User: The target is a GGDEF domain-containing protein from a Planctomycetaceae bacterium: MTTNLSGHSGVTDYVTGLRIRNELEACLRLQLDENGNALSSLVALGIDVIGLKQINDTRGFLAGDKYLAAAAAKLVDATAQSQLQSRLGGDELTAIFLGPHALEHATAAKEKLLACPEQPKVRCGIVTAVANDTTDLLIERLYIAIRKA

The starting design is a 68-residue minibinder: EPKLTPEQRQRRYRYRKKALPELSLETRLALYVAAVEEGSTSDSSLFLMEVIQSDEELMAAYAAYRAQ

Predicted structure:
């Protein structure tokens, strides 16, 4: 059984259905590393699933994958105004907002994610790109922002 | 359309060779729509639009987006 889905509107992560890290990095490098201030603002929102490690340890990785997929569905629902939604890491998901309303849209998305009563619950961090930012520096700050939430 | 400097042309070549193959059509469209709606005339905005605008598949998708 062939499972080559890479040609269907791009490469997606099987667990979450989101774009993969390579596409996230390509987007950020285009916007930040070589393009300077192409748009007035770039804001990254990131989430992880609260308790995912415990779910994996007690119920196995398939259960953890279902929780992560559910978190991805919440992310998609909350981030309709974003330009890219992507898996960031093993436990982390992200959405990228561009333009003069990027922070406003990311902030509204965070509020929606945190207010959602359904499992799984998520932590949510937001970072805004700064002058002379790079893809690697922004991603590092995003991981920190998620962990501190 | 603005004429690119030699440095800008080399950056365009690097981005097209390295970044665009990793970007899905949906992402390229979202980036292009965001750039057009901002309307900036900075060198960076014009460079971004030049990199994306030469993509024939994207321009067809953009035309369909506009008709919606």
């Amino acid at each position: 059984m062939t499972t080559n889905l890479s040609g269907h509107s791009g490469v997606t992560d099987y667990v979450t259905g989101l774009r993969i890290r390579n596409e996230l990095e390509a987007c950020l490098r285009l916007q930040l590393d070589e393009n300077g201030n192409a748009l007035s603002s770039l804001v990254a929102l990131g989430i992880d699933v609260i308790g995912l490690k415990q779910i994996n340890d007690t119920r196995g990785f398939l259960a953890g994958d279902k929780y992560l997929a559910a978190a991805a569905a919440k992310l998609v629902d909350a981030t309709a105004q974003s330009q890219l939604q992507s898996r960031l890491g093993g436990d982390e998901l992200t959405a990228i907002f561009l333009g003069p309303h990027a922070l406003e849209h990311a902030t509204a998305a965070k509020e929606k994610l945190l207010a959602c009563p359904e499992q799984p619950k998520v932590r949510c961090g937001i970072v805004t790109a700064v002058a002379n930012d790079t893809t690697d520096l922004l991603i590092e700050r995003l991981y920190i922002a998620i962990r501190k939430a | 359309e603005p004429k690119l400097t030699p440095e800008q042309r080399q950056r365009r070549y690097r981005y097209r060779k390295k970044a665009l193959p990793e970007l899905s059509l949906e992402t390229r469209l979202a980036l292009y729509v965001a750039a057009v709606e901002e309307g900036s005339t900075s060198d960076s905005s014009l460079f971004l639009m030049e990199v994306i605008q030469s993509d024939e598949e994207l321009m067809a998708a953009y035309a369909a987006y506009r008709a919606q």

How does it sit?

Expert: All structures and binding effects here are computed, not measured, and may be mistaken. The binder lies against a target helix, with its L23, L31 and L48 covering target A26, C27 and L30. Binder S24 and T27 hydrogen-bond to target E23, and binder E26 forms a salt bridge with target R19. Each step modifies the template, meaning the best design so far.

User: What does S24→W do?

Expert: Predicted binding is weaker. This loop serine hydrogen-bonds to target E23 through both backbone and side chain. Tryptophan replaces the hydroxyl with a bulky ring, which may be why no reliable binding mode emerges.

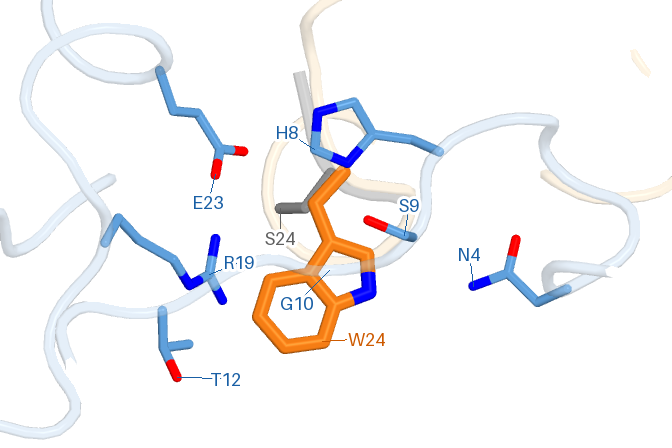
S24→W near target R19 and E23, with the old side chain gray, the new one orange and target residues blue. These views use one predicted model apiece and draw its polar contacts as dashes; the text follows the consensus of the predictions, so the two can differ.

User: And Y15→R?

Expert: It is predicted to be advantageous and becomes the template. In helix 1, tyrosine rests against target R29 and E34. Arginine keeps the E34 contact and donates hydrogen bonds to the backbone of target R29 and L32, a plausible source of the gain. The binder also shifts, bringing its S44 to target Q31.

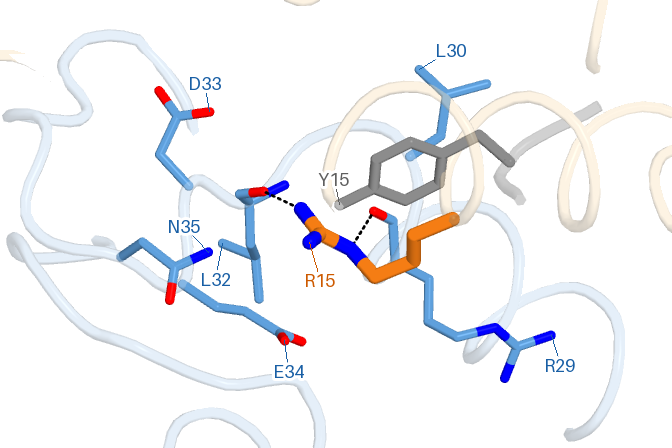
Y15→R beside target R29, L32 and E34.

User: What about A19→I/T27→D?

Expert: The pair is predicted to be severely damaging, and the binder has no dependable placement. Aspartate would put a negative charge by target E23, the threonine's hydrogen-bond partner, while isoleucine may crowd target A26, which the alanine touches. Either could be responsible.

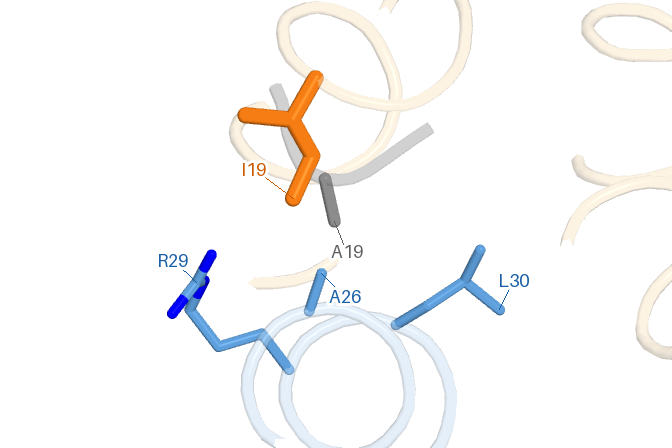
A19→I laid onto the template's pose, near target A26, R29 and L30.

User: How does I52→F fare?

Expert: It is expected to reduce affinity. The helix 3 isoleucine has no lasting target contact, whereas phenylalanine reaches target L30. However, the binder moves and its S44 leaves target Q31, so the new packing may cost more than it brings.

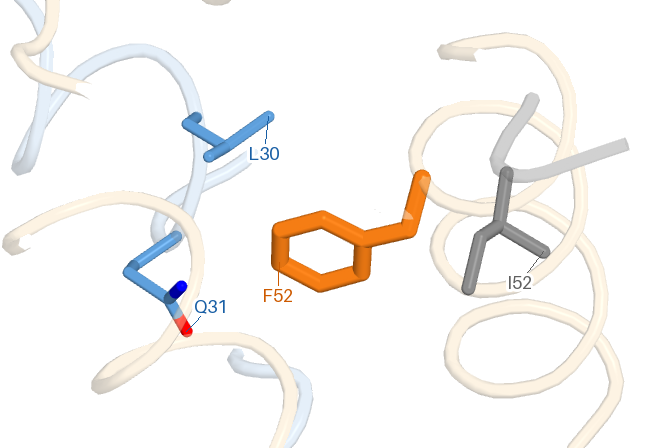
I52→F near target L30 and Q31, with the old binder laid onto the new pose.

User: And V36→I/E38→D?

Expert: The predicted effect is strongly negative. In helix 2, V36 makes no consistent contact and E38 lies against target P100. The variant has no credible docking, and the contacts do not show which change is to blame.

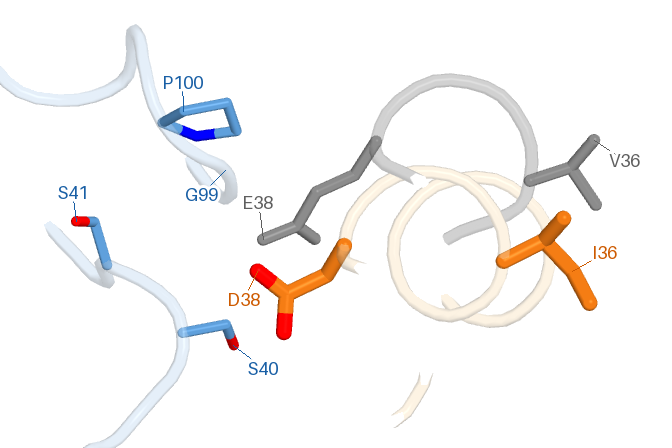
V36→I/E38→D near target S40 and P100.

User: What happens with R15→E/L25→M/E38→R?

Expert: Predicted binding is far weaker, with the arrangement left uncertain. Glutamate cannot donate the hydrogen bonds that binder R15 gives the target backbone. But binder E38, against target P100, also reverses charge, and binder L25 grazes target H8, so the causes are entangled.

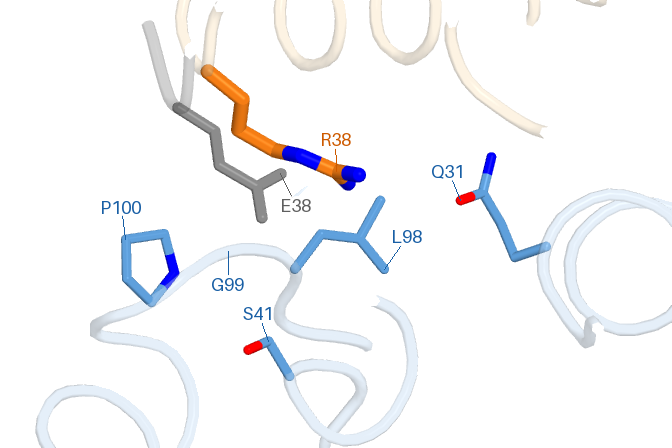
E38→R near target L98, G99 and P100.

User: And V33→K/E38→D?

Expert: Together they are predicted to destabilize the complex greatly, leaving no trustworthy pose. Binder V33 has no regular partner, while shortening binder E38 might disturb its contact with target P100.

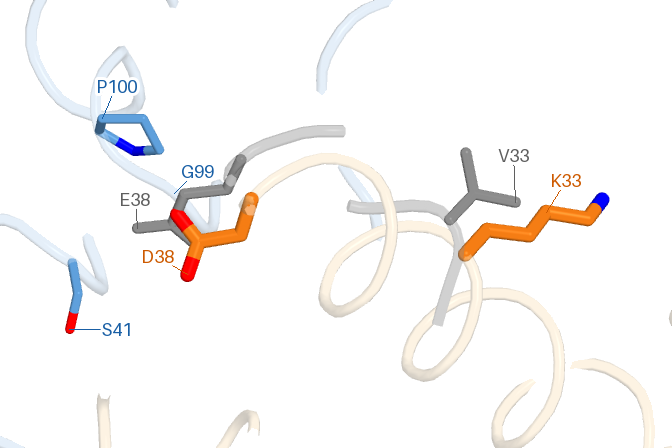
V33→K/E38→D near target S41, G99 and P100.

User: What about R11→Q/L48→Q?

Expert: This is expected to reduce affinity sharply. Binder R11 has no firm contact, but L48 covers target L30. A polar glutamine probably suits that greasy patch poorly, though it is not tested alone and the variant cannot be placed reliably.

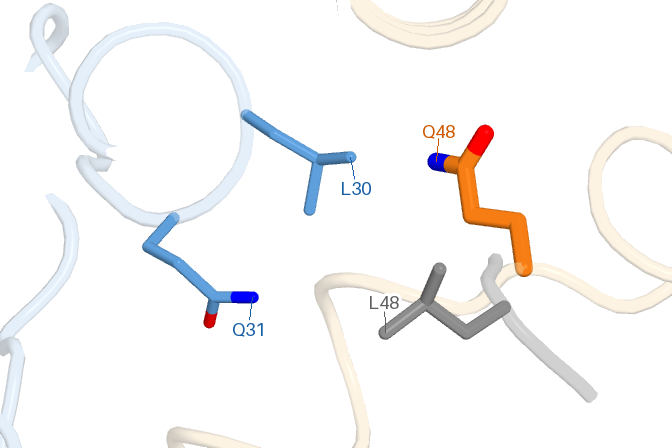
L48→Q laid onto the template's pose, near target L30 and Q31.

User: And V33→K alone?

Expert: The predicted effect is negative, though milder than with E38→D. Neither valine nor lysine engages the target steadily, and binder D43 merely moves away from the like charge of target D33. The contacts do not explain the loss.

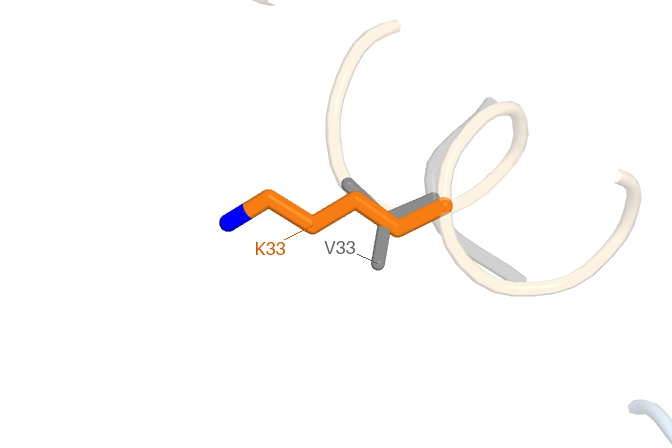
V33→K, with no target residue close enough to draw.

User: What does R16→K do?

Expert: It is predicted to be highly damaging. This helix 1 arginine lies on target L30 and hydrogen-bonds to its backbone. Lysine keeps the charge yet yields no convincing pose, suggesting that arginine's reach and flat, donor-rich tip matter.

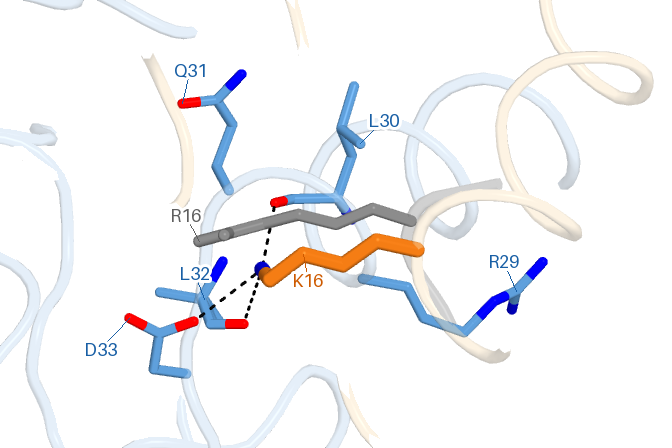
R16→K near target L30, L32 and D33.

User: And T27→W?

Expert: Predicted binding is much weaker. The helix 2 threonine hydrogen-bonds to target E23 and nestles against target L84. Tryptophan is probably too large for that space, and no clear placement results.

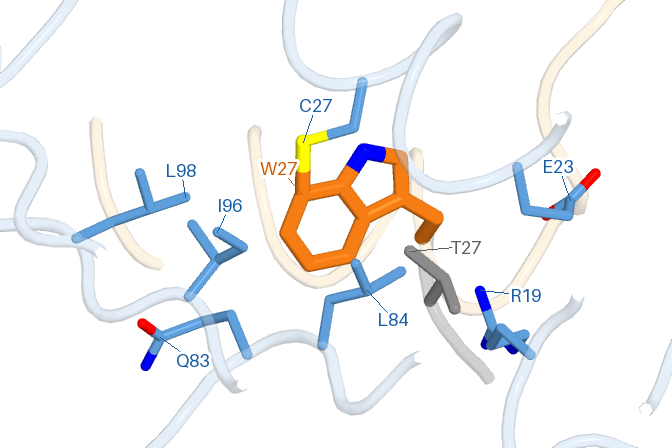
T27→W among target R19, E23 and L84.

User: How about E38→W?

Expert: The complex is predicted to be greatly destabilized. Glutamate touches target P100, whereas tryptophan leaves the docking unresolved, perhaps because the target loop cannot accommodate its ring.

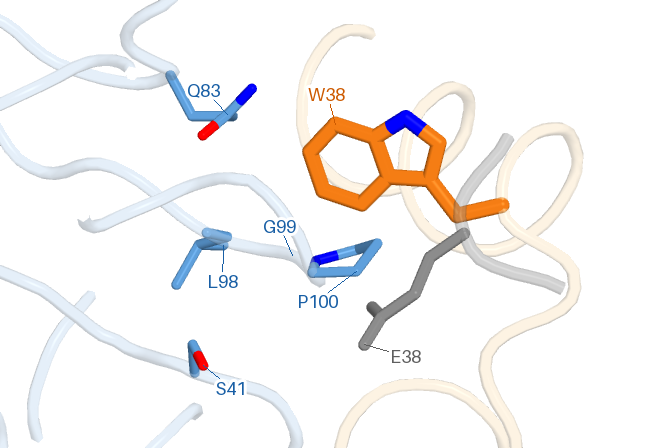
E38→W near target Q83, L98 and P100.

User: And V33→K/E38→D/S45→Y?

Expert: This is expected to enhance affinity greatly, and all three changes enter the template. Binder D38 trades target P100 for packing against L39 and hydrogen bonds to the backbone and side chain of target S40. In helix 3, Y45 reaches target L39, which serine did not, while K33 still has no partner. Binder R12 gains a salt bridge with target E34.

Only S45→Y separates this from the damaging V33→K/E38→D, so tyrosine makes the difference in this background, possibly by seating the target loop where aspartate can bond to it.

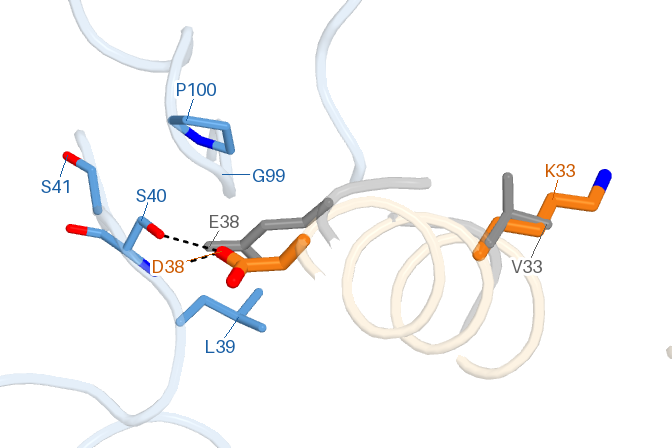
E38→D and V33→K, with target L39, S40 and P100.

User: What about Y32→F/S40→G?

Expert: The predicted effect is markedly negative. Neither binder position holds the target before or after, yet the binder shifts, losing the salt bridges from its R12 and R16 to target E34 and D33. An indirect effect on the binder's shape is plausible.

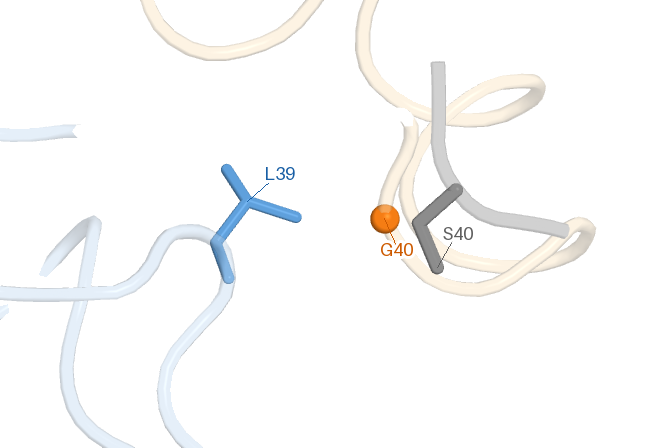
Binder S40→G near target L39.

User: And Q8→E/P21→A?

Expert: Predicted binding is stronger, and both join the template. Neither new helix 1 residue has a steady contact, and the proline only brushed target S9. Elsewhere, binder R16 gains a hydrogen bond to the backbone of target L32, and binder S24 meets target V11. Removing proline may relax the helix, but neither change is isolated.

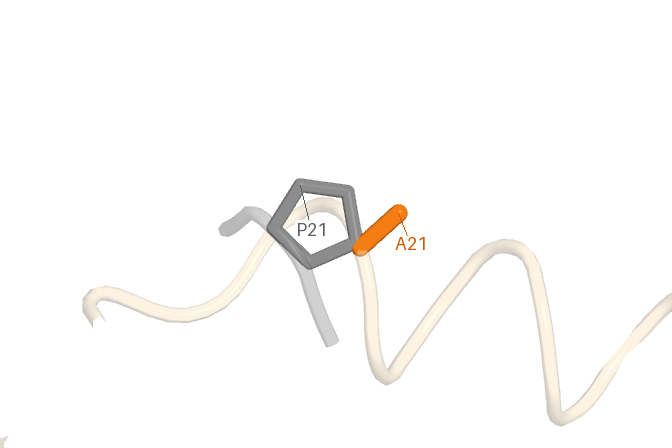
P21→A, with no target residue near enough to show.

User: How does S40→G/I52→F/E56→P fare?

Expert: It is predicted to be tolerated, with about the same binding, so the template stays. Binder F52 adds packing against target L30, while binder positions 40 and 56 remain out of contact.

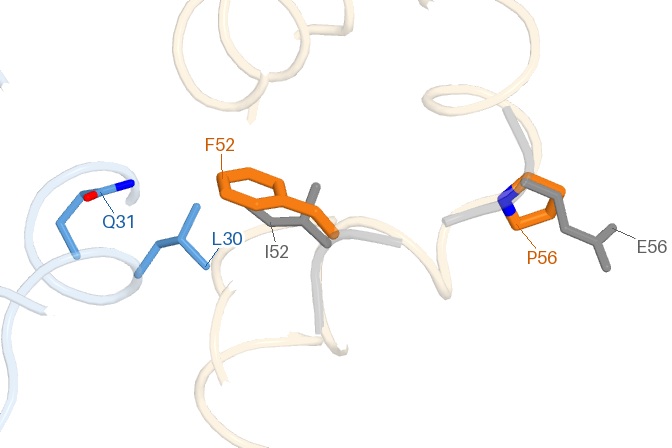
I52→F and E56→P, with target L30 and Q31.

User: And L20→H/K33→I/A34→N?

Expert: A large drop in affinity is expected. Binder position 20 still touches target L30 and 33 stays free, but N34 keeps only target Q83, losing L98. The binder shifts, and its R12 and R16 salt bridges break. Polar side chains may suit these leucine surfaces poorly, though no single culprit is established.

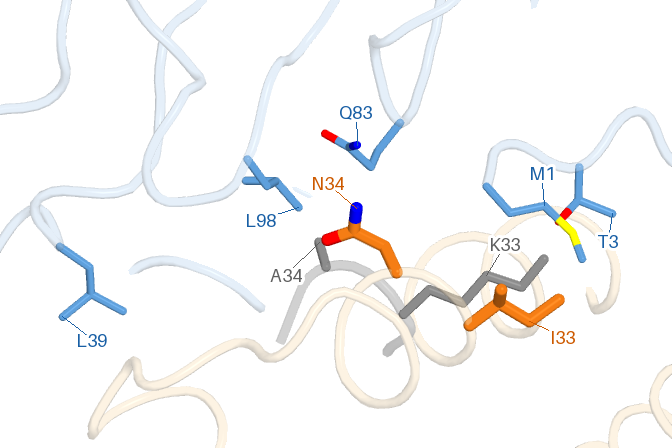
A34→N and K33→I, with target L39, Q83 and L98.

User: What about S40→G alone?

Expert: It is predicted to be very damaging. Neither residue has a lasting target contact, so the interface offers no explanation. Glycine may loosen the binder's loop, in which case I52→F/E56→P apparently compensates in the earlier step.

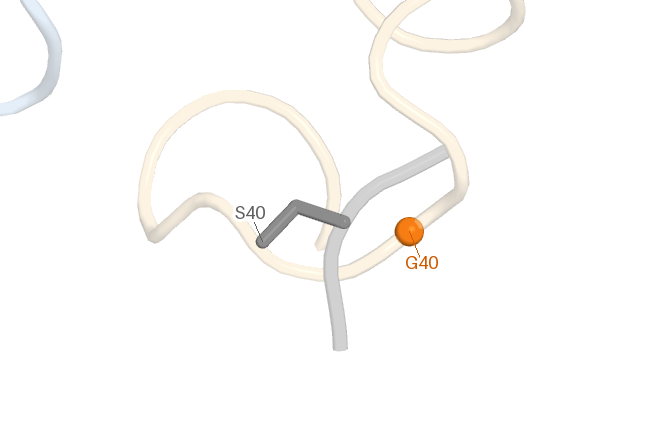
Binder S40→G, with the old binder laid onto the new pose and no target residue nearby.

User: And R14→E?

Expert: Predicted binding is essentially unchanged, and the template is kept. Neither side chain engages the target from this helix 1 position, which probably explains the tolerance, although binder R16 and S44 lose hydrogen bonds to target L32 and D33.

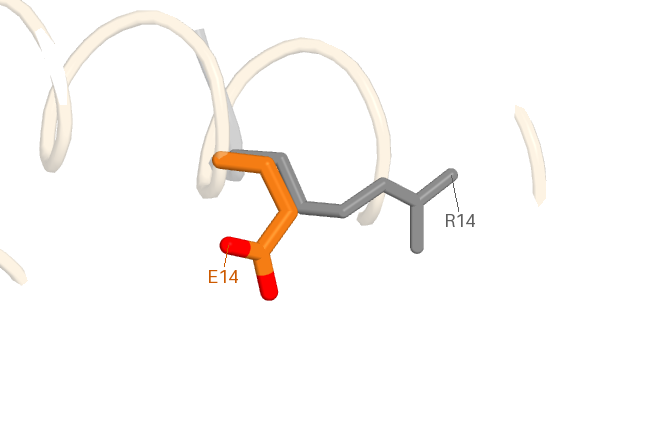
R14→E, with no target residue within drawing range.

User: Which design comes out best?

Expert: The one carrying Q8→E/Y15→R/P21→A/V33→K/E38→D/S45→Y, with a confidently modelled interface and far stronger predicted binding than the start: EPKLTPEERQRRYRRRKKALAELSLETRLALYKAAVEDGSTSDSYLFLMEVIQSDEELMAAYAAYRAQ

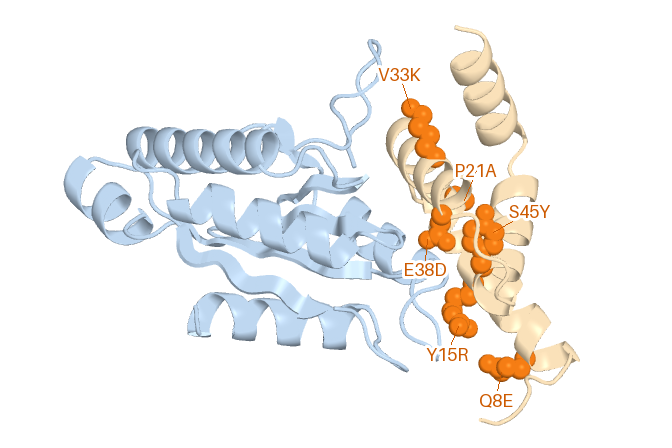
The final complex, with the target pale blue, the binder pale orange and side chains that differ from the start as orange spheres.

User: What does this target want from a binder?

Expert: The predictions favor small hydroxyl side chains at binder 24 and 27 for target E23, and an acid at 26 for target R19. Binder leucines 20, 23, 31 and 48 cover the target helix around C27 and L30, while alanine 34 fits against target Q83 and L98. Arginines at binder 12 and 16 pair with target E34 and D33, with R16 also bonding to the backbone. Binder D38 suits the target's L39 and S40 loop, but appears favorable only alongside Y45. Binder R15 and Y45 help when introduced, though neither is among the final design's main contacts.

The predictions disfavor tryptophan at binder 24, 27 or 38, lysine at 16 and glycine alone at 40. Less certainly, they disfavor polar replacements at 20, 34 and 48. They also favor judging changes in combination, since a damaging pair can become advantageous with another change nearby.